# Shaping an antibody against a helix-turn-helix protein

An arginine on a helix, touched by both antibody chains, marks this site on a helix-turn-helix protein from Mucilaginibacter.

Target: MSEETRKQQLILLGKHLEALRKRQDLSFRKMAQRCEIDASDIRRYENGEINMSFFTLLELAKGLDIPLKELMTF

Starting Fv: VH: EVQLVQSGAEVKKPGASVKVSCKASGYTFTDYAMHWVRQAPGQGLEWIGGIVPLGGLTKYRQKFQGRVTMTADTSTSTVYMELSSLRSEDTAVYYCARPLHKMYFFGGGAAFGVWGQGTLVTVSS VL: DVQVTQSPSSLSASVGDRVTITCRSSQSLKFGKNFNALSWYLHKPGKAPQLLIYDASKRASGVPDRFSGSGSGTDFTLTISSLQPEDFATYYCMQERSAPITFGQGTKVEIK

Folding the sequences together gives this model.
């Protein structure tokens, strides 16, 4: 997988995260209160800046109160 | 002002294809999915499928799989729906519809807040 | 696939009546803690459908206060508190929790 393709996938996942969070009217801070991820890191994930671990994906799903499967459907 | 403007009515024979366009304006085209819904005479509303212009992801109702193709042209902010192998039961008004919220996938809420004016497709011998 | 079923299929009512339409889903429509992926539409012949309620209970912009939605999970209700002449139409619920997106069969609200 090329560097460009990897960056594109991170951007798509980030937009998906943003859409899910805003659909629930959650600020970064409100979402961070529901899981073990800082508000600033949630912003960076949404911007496609970080290739996140599986455990980070589990925490993001917890913060969104959805099953991981739904987070991964993008 | 957000608008969806569809192409005009079509009359087709069985076995033909039809391609309906939906031109979007007043918003960032690549931020929203576009869906297609039809209503045959005397019937309820039926979802056909949708497309996410960013990345070209499509999802079709199974009964249309293999007969429907949806495409998006980001340069003209236009979505197309092509339905092939037309039958008389495909006679319907076809609508494009946009979700209220930004969507880059299918699922998790897609309430259709903006609708095109509809395109009547008539399939007759 | 998620199925949604409306009740009743039709009803007759007078101007000023309180009207209640129910929508039952074969699966939970919950999305996160606070939201349900169910919407209600008004549809008149020759016109595009009009969104009335989204997220089960939120009124769309420009929709009169007489329209309200309630319910969670699998059971949902649209209420028109005082029916007006322009409200005689067919009403649809729609689940948007997962593809394929599905509509109820419709409820025709007729005069008298």
């Amino acid at each position: 997988m090329s560097e460009e393709t990897r960056k594109q996938q991170l951007i798509l996942l980030g937009k998906h995260l943003e859409a899910l969070r805003k659909r629930q009217d959650l600020s970064f801070r409100k979402m961070a209160q529901r899981c073990e991820i800082d508000a600033s890191d949630i912003r960076r994930y949404e911007n496609g800046e970080i290739n996140m671990s599986f455990f980070t994906l589990l925490e993001l799903a917890k913060g969104l109160d959805i099953p991981l499967k739904e987070l991964m459907t993008f | 002002e957000v608008q969806l403007v569809q192409s005009g009515a079509e009359v087709k024979k069985p076995g033909a294809s039809v391609k309906v366009s939906c031109k979007a304006s007043g918003y960032t085209f690549t931020d929203y999915a576009m869906h297609w819904v039809r209503q045959a005479p005397g019937q309820g509303l039926e979802w056909i499928g949708g497309i996410v212009p960013l990345g070209g992801l499509t999802k079709y109702r199974q009964k249309f799989q293999g007969r429907v193709t949806m495409t998006a042209d980001t340069s003209t902010s236009t979505v197309y729906m092509e339905l092939s192998s037309l039958r008389s039961e495909d006679t319907a008004v076809y609508y494009c519809a946009r979700p209220l919220h930004k969507m880059y996938f299918f699922g998790g809420g897609a309430a259709f807040g903006v609708w095109g004016q509809g395109t009547l497709v008539t399939v007759s011998s | 696939d998620v199925q949604v079923t409306q009740s009743p299929s039709s009803l007759s009512a007078s101007v000023g009546d309180r009207v209640t339409i129910t929508c039952r889903s074969s699966q939970s429509l919950k999305f996160g803690k606070n939201f349900n992926a169910l919407s209600w539409y008004l549809h008149k012949p020759g016109k595009a459908p009009q969104l009335l309620i989204y997220d089960a209970s939120k009124r769309a912009s420009g929709v009169p206060d007489r329209f309200s939605g309630s319910g969670s999970g699998t059971d949902f209700t649209l209420t028109i508190s005082s029916l007006q002449p322009e409200d005689f139409a067919t009403y649809y619920c729609m689940q948007e929790r997962s593809a394929p997106i599905t509509f109820g069969q419709g409820t025709k609200v007729e005069i008298k």

All structures and outcomes are computed, not measured: each effect reflects how a predicted interface scores. Numbering is sequential along each chain. Binder residues are marked heavy or light; all others are the target's. Each variant is made from the parent, the best design so far.

## Proline in place of heavy Phe105, serine in place of light Phe35

Heavy Phe105 (CDR-H3) lies against His16 and Leu20, light Phe35 (CDR-L1) against Arg23 and Gln24. What follows from replacing both?

Result: Predicted binding is reduced, and no reliable pose emerges. Lost aromatic packing is a plausible cause.

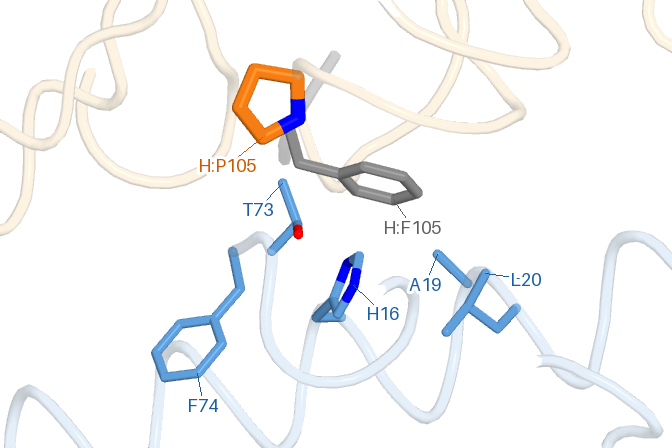
Proline (orange) in place of heavy Phe105 (gray), with target residues including His16 and Leu20 (blue). Each close-up shows one of several predicted models, with close polar atoms joined by dashes; only those that persist from model to model count as bonds in the text.

## Threonine in place of light Gly32, aspartate in place of light Glu96

The CDR-L1 glycine grazes Gln24 and Leu64 through Ile66; the CDR-L3 glutamate grazes Arg23. How does this variant fare?

Result: Predicted affinity falls, leaving the pose uncertain. Such faint contacts offer little explanation.

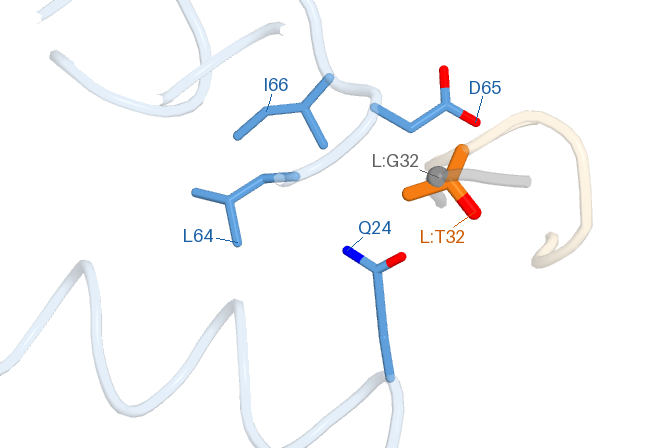
Threonine in place of light Gly32, near Gln24 and Asp65.

## Glutamate in place of light Phe35, asparagine in place of light Asp55

The phenylalanine covers Arg23 and Gln24, while the CDR-L2 aspartate salt-bridges Arg23. What does relocating the negative charge do?

Result: The pair is computed to be unfavorable, with no dependable pose. Arg23 probably loses both an aromatic neighbor and a well-placed countercharge.

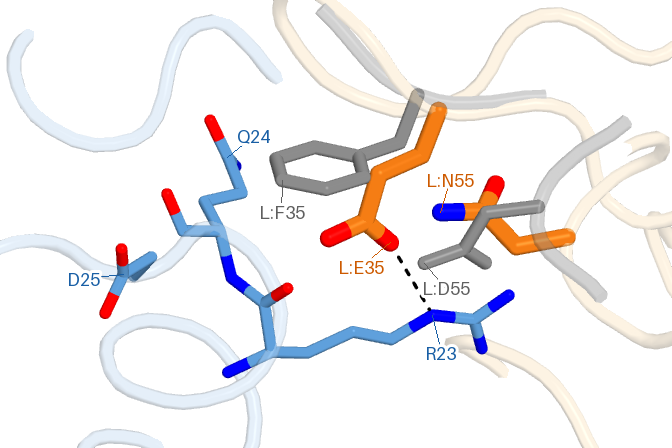
Glutamate and asparagine in place of light Phe35 and light Asp55, near Arg23.

## Asparagine in place of heavy Gly108, glutamine in place of light Phe31

The CDR-H3 glycine skims Arg23; the CDR-L1 ring contacts Leu20, Arg23, Gln24 and Ile66. How do amides compare?

Result: This variant is inferior by the score and cannot be placed confidently. Glutamine may suit the partly hydrophobic patch poorly.

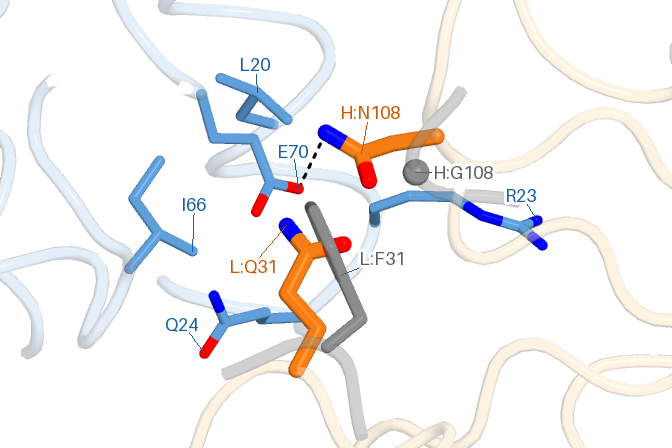
Glutamine in place of light Phe31 and asparagine in place of heavy Gly108, near Leu20 and Arg23.

## Tryptophan in place of heavy Tyr104, tyrosine in place of light Lys33

Heavy Tyr104 rests on Lys15 and Ala19; the light Lys33 backbone hydrogen-bonds to Asp65. What does added aromatic bulk do?

Result: Predicted affinity rises sharply, making this the parent. Light Tyr33 packs against Leu26, Arg34 and Gly63 through Asp65, with hydrogen bonds to Gln24 and the Lys62 and Gly63 backbones. The tryptophan meets Leu20 and Arg23, while heavy Phe105 leaves His16. Broader contact probably helps, though neither mutation is isolated.

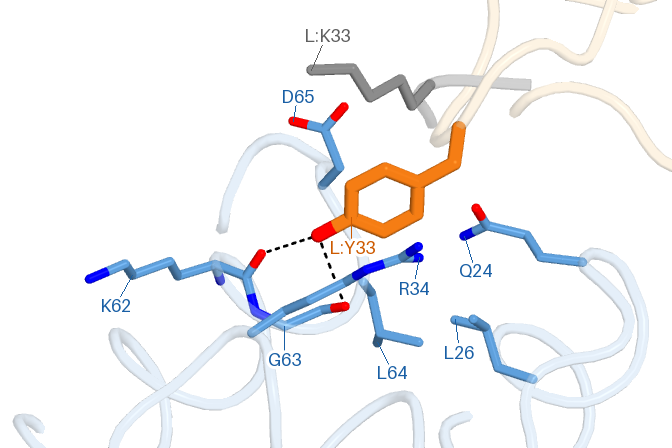
Tyrosine in place of light Lys33, near Leu26, Arg34 and Asp65.

## Tyrosine in place of heavy Trp104, leucine in place of light Ala37

The tryptophan contacts Leu20 and Arg23; the CDR-L1 alanine has no lasting contact. Which way does this variant go?

Result: The modelled interface improves, and both mutations are kept. Tyrosine returns to Lys15 and Ala19, and leucine brushes Arg23. Heavy Met103 gains Ala19 and Arg23, and heavy Phe105 regains His16, suggesting a better-seated CDR-H3.

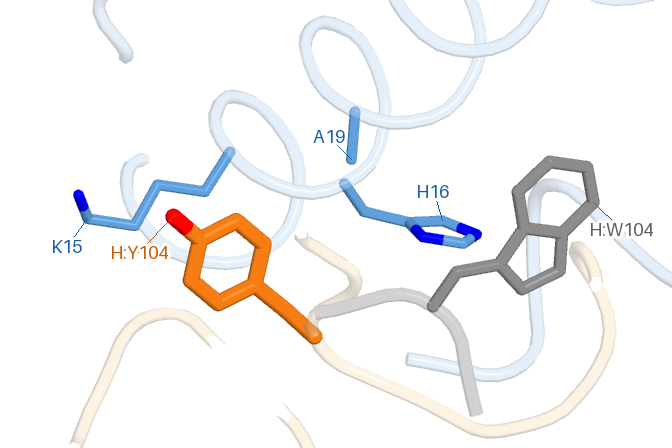
Tyrosine in place of heavy Trp104, near Lys15 and Ala19, with the old binder overlaid on the new pose.

## Valine in place of heavy Gly108, glutamate in place of light Asp55

Both parent residues hold Arg23, glycine by its backbone and aspartate by charge. How do larger residues fare?

Result: Predicted binding is reduced. The salt bridge survives, but the backbone bond passes to heavy Gly109, and heavy His101 loses its hydrogen bond to Arg23. Valine, making only glancing contacts, may distort the loop.

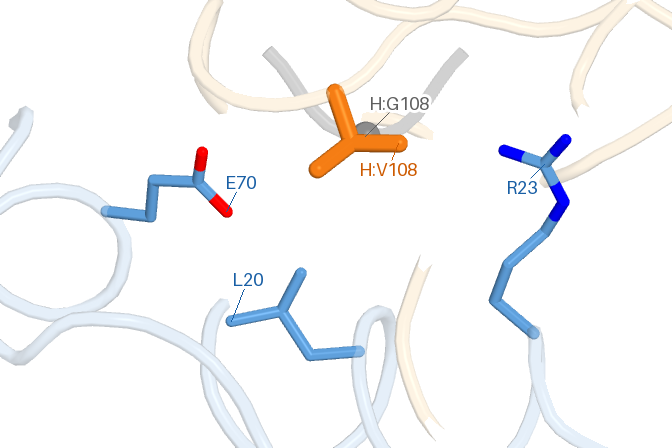
Valine in place of heavy Gly108, near Leu20, Arg23 and Glu70.

## Tyrosine in place of heavy Gly109, histidine in place of light Tyr33

The glycine lacks steady contact, whereas light Tyr33 spans Leu26, Arg34 and Asp65. What is the net effect?

Result: The pair is computed to be favorable and carries forward. Heavy Tyr109 lies on Leu20, hydrogen-bonds to Glu70 and takes over the backbone bond to Arg23. Histidine packs less widely but hydrogen-bonds to Arg34. Either could contribute.

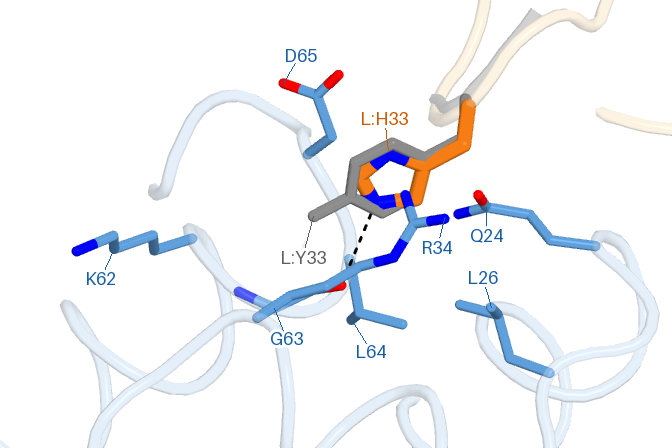
Histidine in place of light Tyr33, near Arg34 and Asp65.

## Glutamate in place of light His33, histidine in place of light Arg97

Light His33 touches Gln24, Arg34, Gly63 and Asp65; the CDR-L3 arginine salt-bridges Glu70. What does a more negative surface bring?

Result: Predicted affinity falls steeply, without a trustworthy pose. Repulsion from Asp65 and a lost salt bridge are both plausible causes.

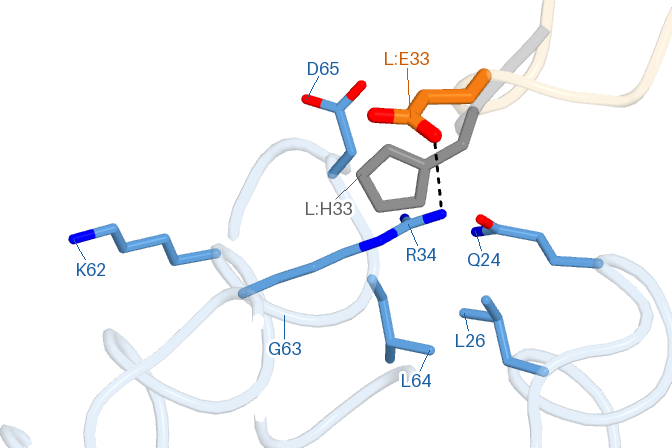
Glutamate in place of light His33, near Arg34 and Asp65.

## Serine in place of light Gly32, lysine in place of light His33

The glycine skims the Asp65 loop; the histidine hydrogen-bonds to Gln24, Arg34 and Gly63. How does the interface respond?

Result: The modelled interface deteriorates greatly. Serine packs against Asp65, which lysine scarcely reaches. The histidine's bonds vanish, as does the heavy Tyr109 bond to Arg23, which may explain the drop.

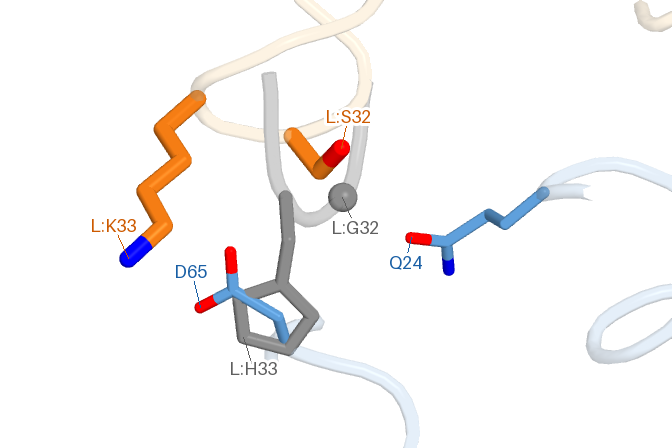
Serine and lysine in place of light Gly32 and light His33, near Gln24 and Asp65, with the old binder overlaid.

## Leucine in place of heavy Tyr109

This tyrosine engages Leu20, Arg23 and Glu70. How does an aliphatic side chain compare?

Result: Leucine is inferior by the score. Only the backbone bond to Arg23 remains, suggesting that tyrosine's ring packing, its Glu70 bond, or both matter.

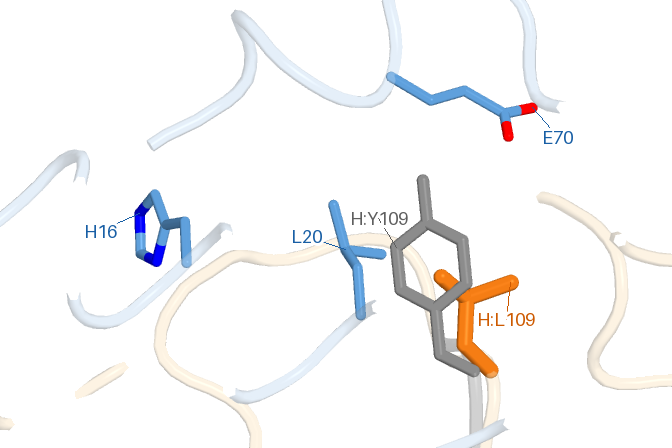
Leucine in place of heavy Tyr109, near Leu20 and Glu70.

## Isoleucine in place of heavy Leu57, lysine in place of light Gly32

The CDR-H2 leucine brushes Phe74; the glycine lies beside Gln24 and Asp65. What happens when both change?

Result: Predicted binding is greatly reduced, and the pose is unresolved. CDR-L1 may need glycine's small size or flexibility.

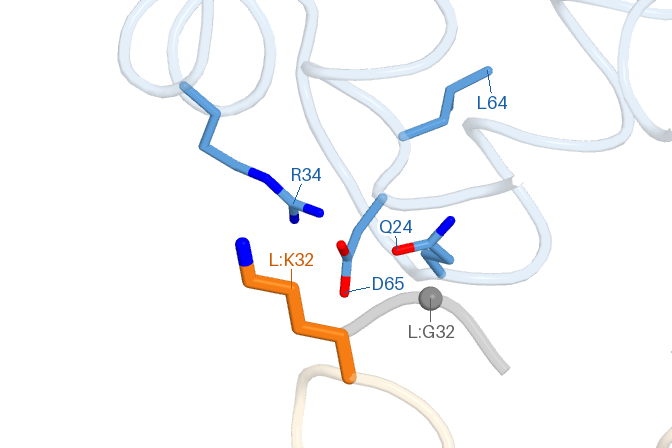
Lysine in place of light Gly32, near Gln24, Arg34 and Asp65.

## Proline in place of heavy Phe106

This CDR-H3 phenylalanine has no stable target contact. Does replacing it matter?

Result: Predicted binding is improved, and proline stays. It makes no steady contact either, but may favor a useful loop shape: heavy Tyr104 gains His16, heavy Phe105 gains Glu70, and heavy Leu57 gains Thr73. Light His33 loses its bonds to Gln24 and Arg34.

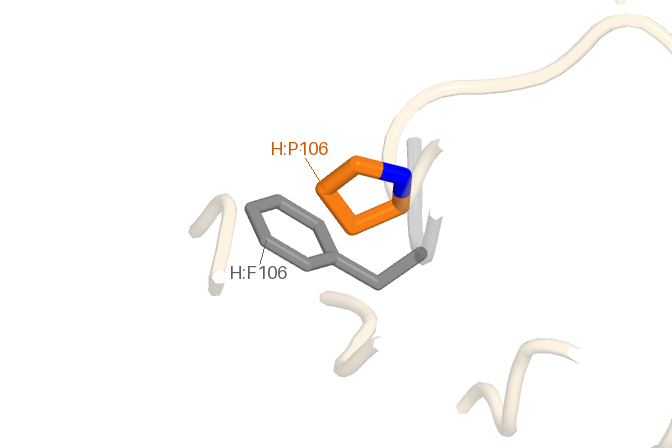
Proline in place of heavy Phe106, with no target residue near enough to draw.

## Isoleucine in place of heavy Leu57, serine in place of light His33

The leucine now sits on Thr73 and Phe74, the histidine on Arg34. How does this combination fare?

Result: Superior by the score, this variant becomes the parent. Isoleucine keeps both contacts, while serine only grazes Arg34. The benefit may be indirect, as heavy Pro106 reaches Thr73 and light Arg97 salt-bridges Asp65.

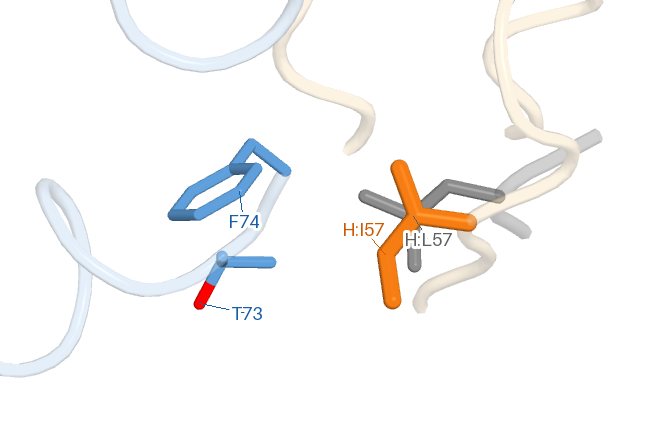
Isoleucine in place of heavy Leu57, near Thr73 and Phe74.

## Tyrosine in place of light Phe31, leucine in place of light Gly32

The ring contacts Arg23, Gln24 and Ile66; the glycine backbone bonds to Asp65. What do a hydroxyl and extra bulk do?

Result: Predicted affinity falls. Leucine keeps the backbone bond and adds packing. Tyrosine hydrogen-bonds to Gln24 and the Leu64 backbone but leaves Arg23 and Ile66, possibly a poor trade.

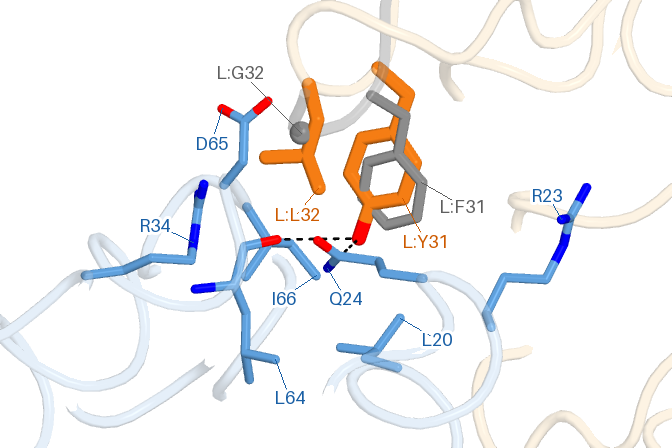
Tyrosine and leucine in place of light Phe31 and light Gly32, near Gln24, Asp65 and Ile66.

## Proline in place of heavy Ile57, threonine in place of heavy Tyr109

The isoleucine covers Thr73 and Phe74; the tyrosine engages Leu20, Arg23, Ile66 and Glu70. What follows from shrinking both?

Result: The modelled interface deteriorates markedly. The pose shifts, proline loses contact, and threonine retains only the Arg23 backbone bond. Heavy Met103 and heavy Phe105 also shed packing, apparently outweighing a salt bridge from light Arg97 to Glu70.

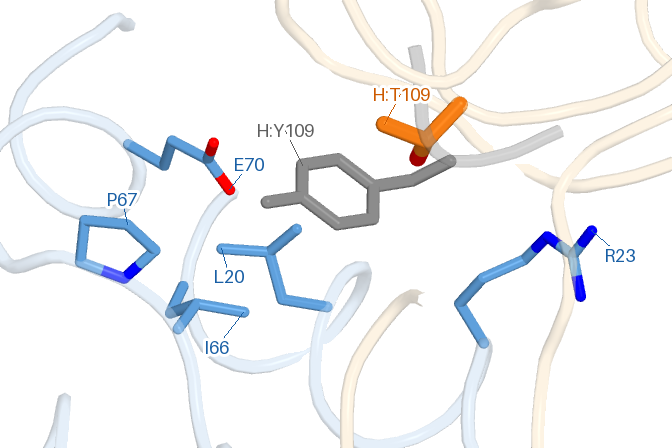
Threonine in place of heavy Tyr109, near Leu20, Ile66 and Glu70.

## What the predictions favor

The best design is the variant that introduces heavy Ile57 with light Ser33. It also carries heavy Pro106, heavy Tyr109 and light Leu37, and its predicted binding far exceeds the start's.

Final Fv: VH: EVQLVQSGAEVKKPGASVKVSCKASGYTFTDYAMHWVRQAPGQGLEWIGGIVPLGGITKYRQKFQGRVTMTADTSTSTVYMELSSLRSEDTAVYYCARPLHKMYFPGGYAAFGVWGQGTLVTVSS VL: DVQVTQSPSSLSASVGDRVTITCRSSQSLKFGSNFNLLSWYLHKPGKAPQLLIYDASKRASGVPDRFSGSGSGTDFTLTISSLQPEDFATYYCMQERSAPITFGQGTKVEIK

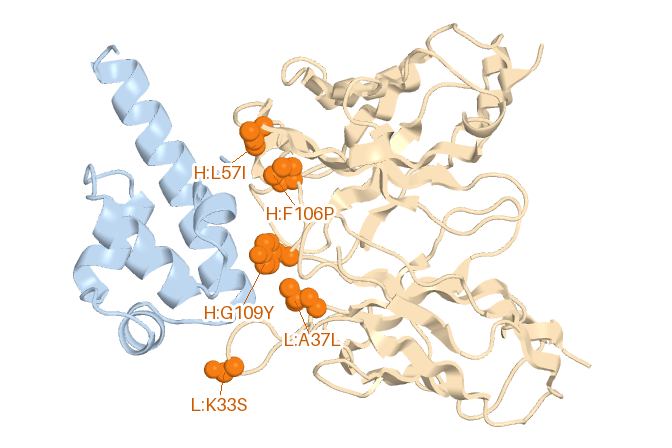
The final complex, with the target pale blue, the binder pale orange and side chains differing from the start as orange spheres.

The predictions favor surrounding Arg23 with an acid at light 55 and packing from heavy His101, heavy Met103 and light Phe31. Aromatic rings at heavy 104, heavy 105 and light 35 cover neighboring surface, while aliphatic heavy Leu54 and heavy Ile57 reach Leu12 and Phe74, respectively. Light Arg97 complements Asp65.

Single mutations support tyrosine at heavy 109, which combines packing with hydrogen bonding, and proline at heavy 106, which probably shapes the loop. Paired mutations argue, less directly, against replacing light Gly32 or heavy Gly108, removing the contacting phenylalanines, or placing a charged side chain at light 33.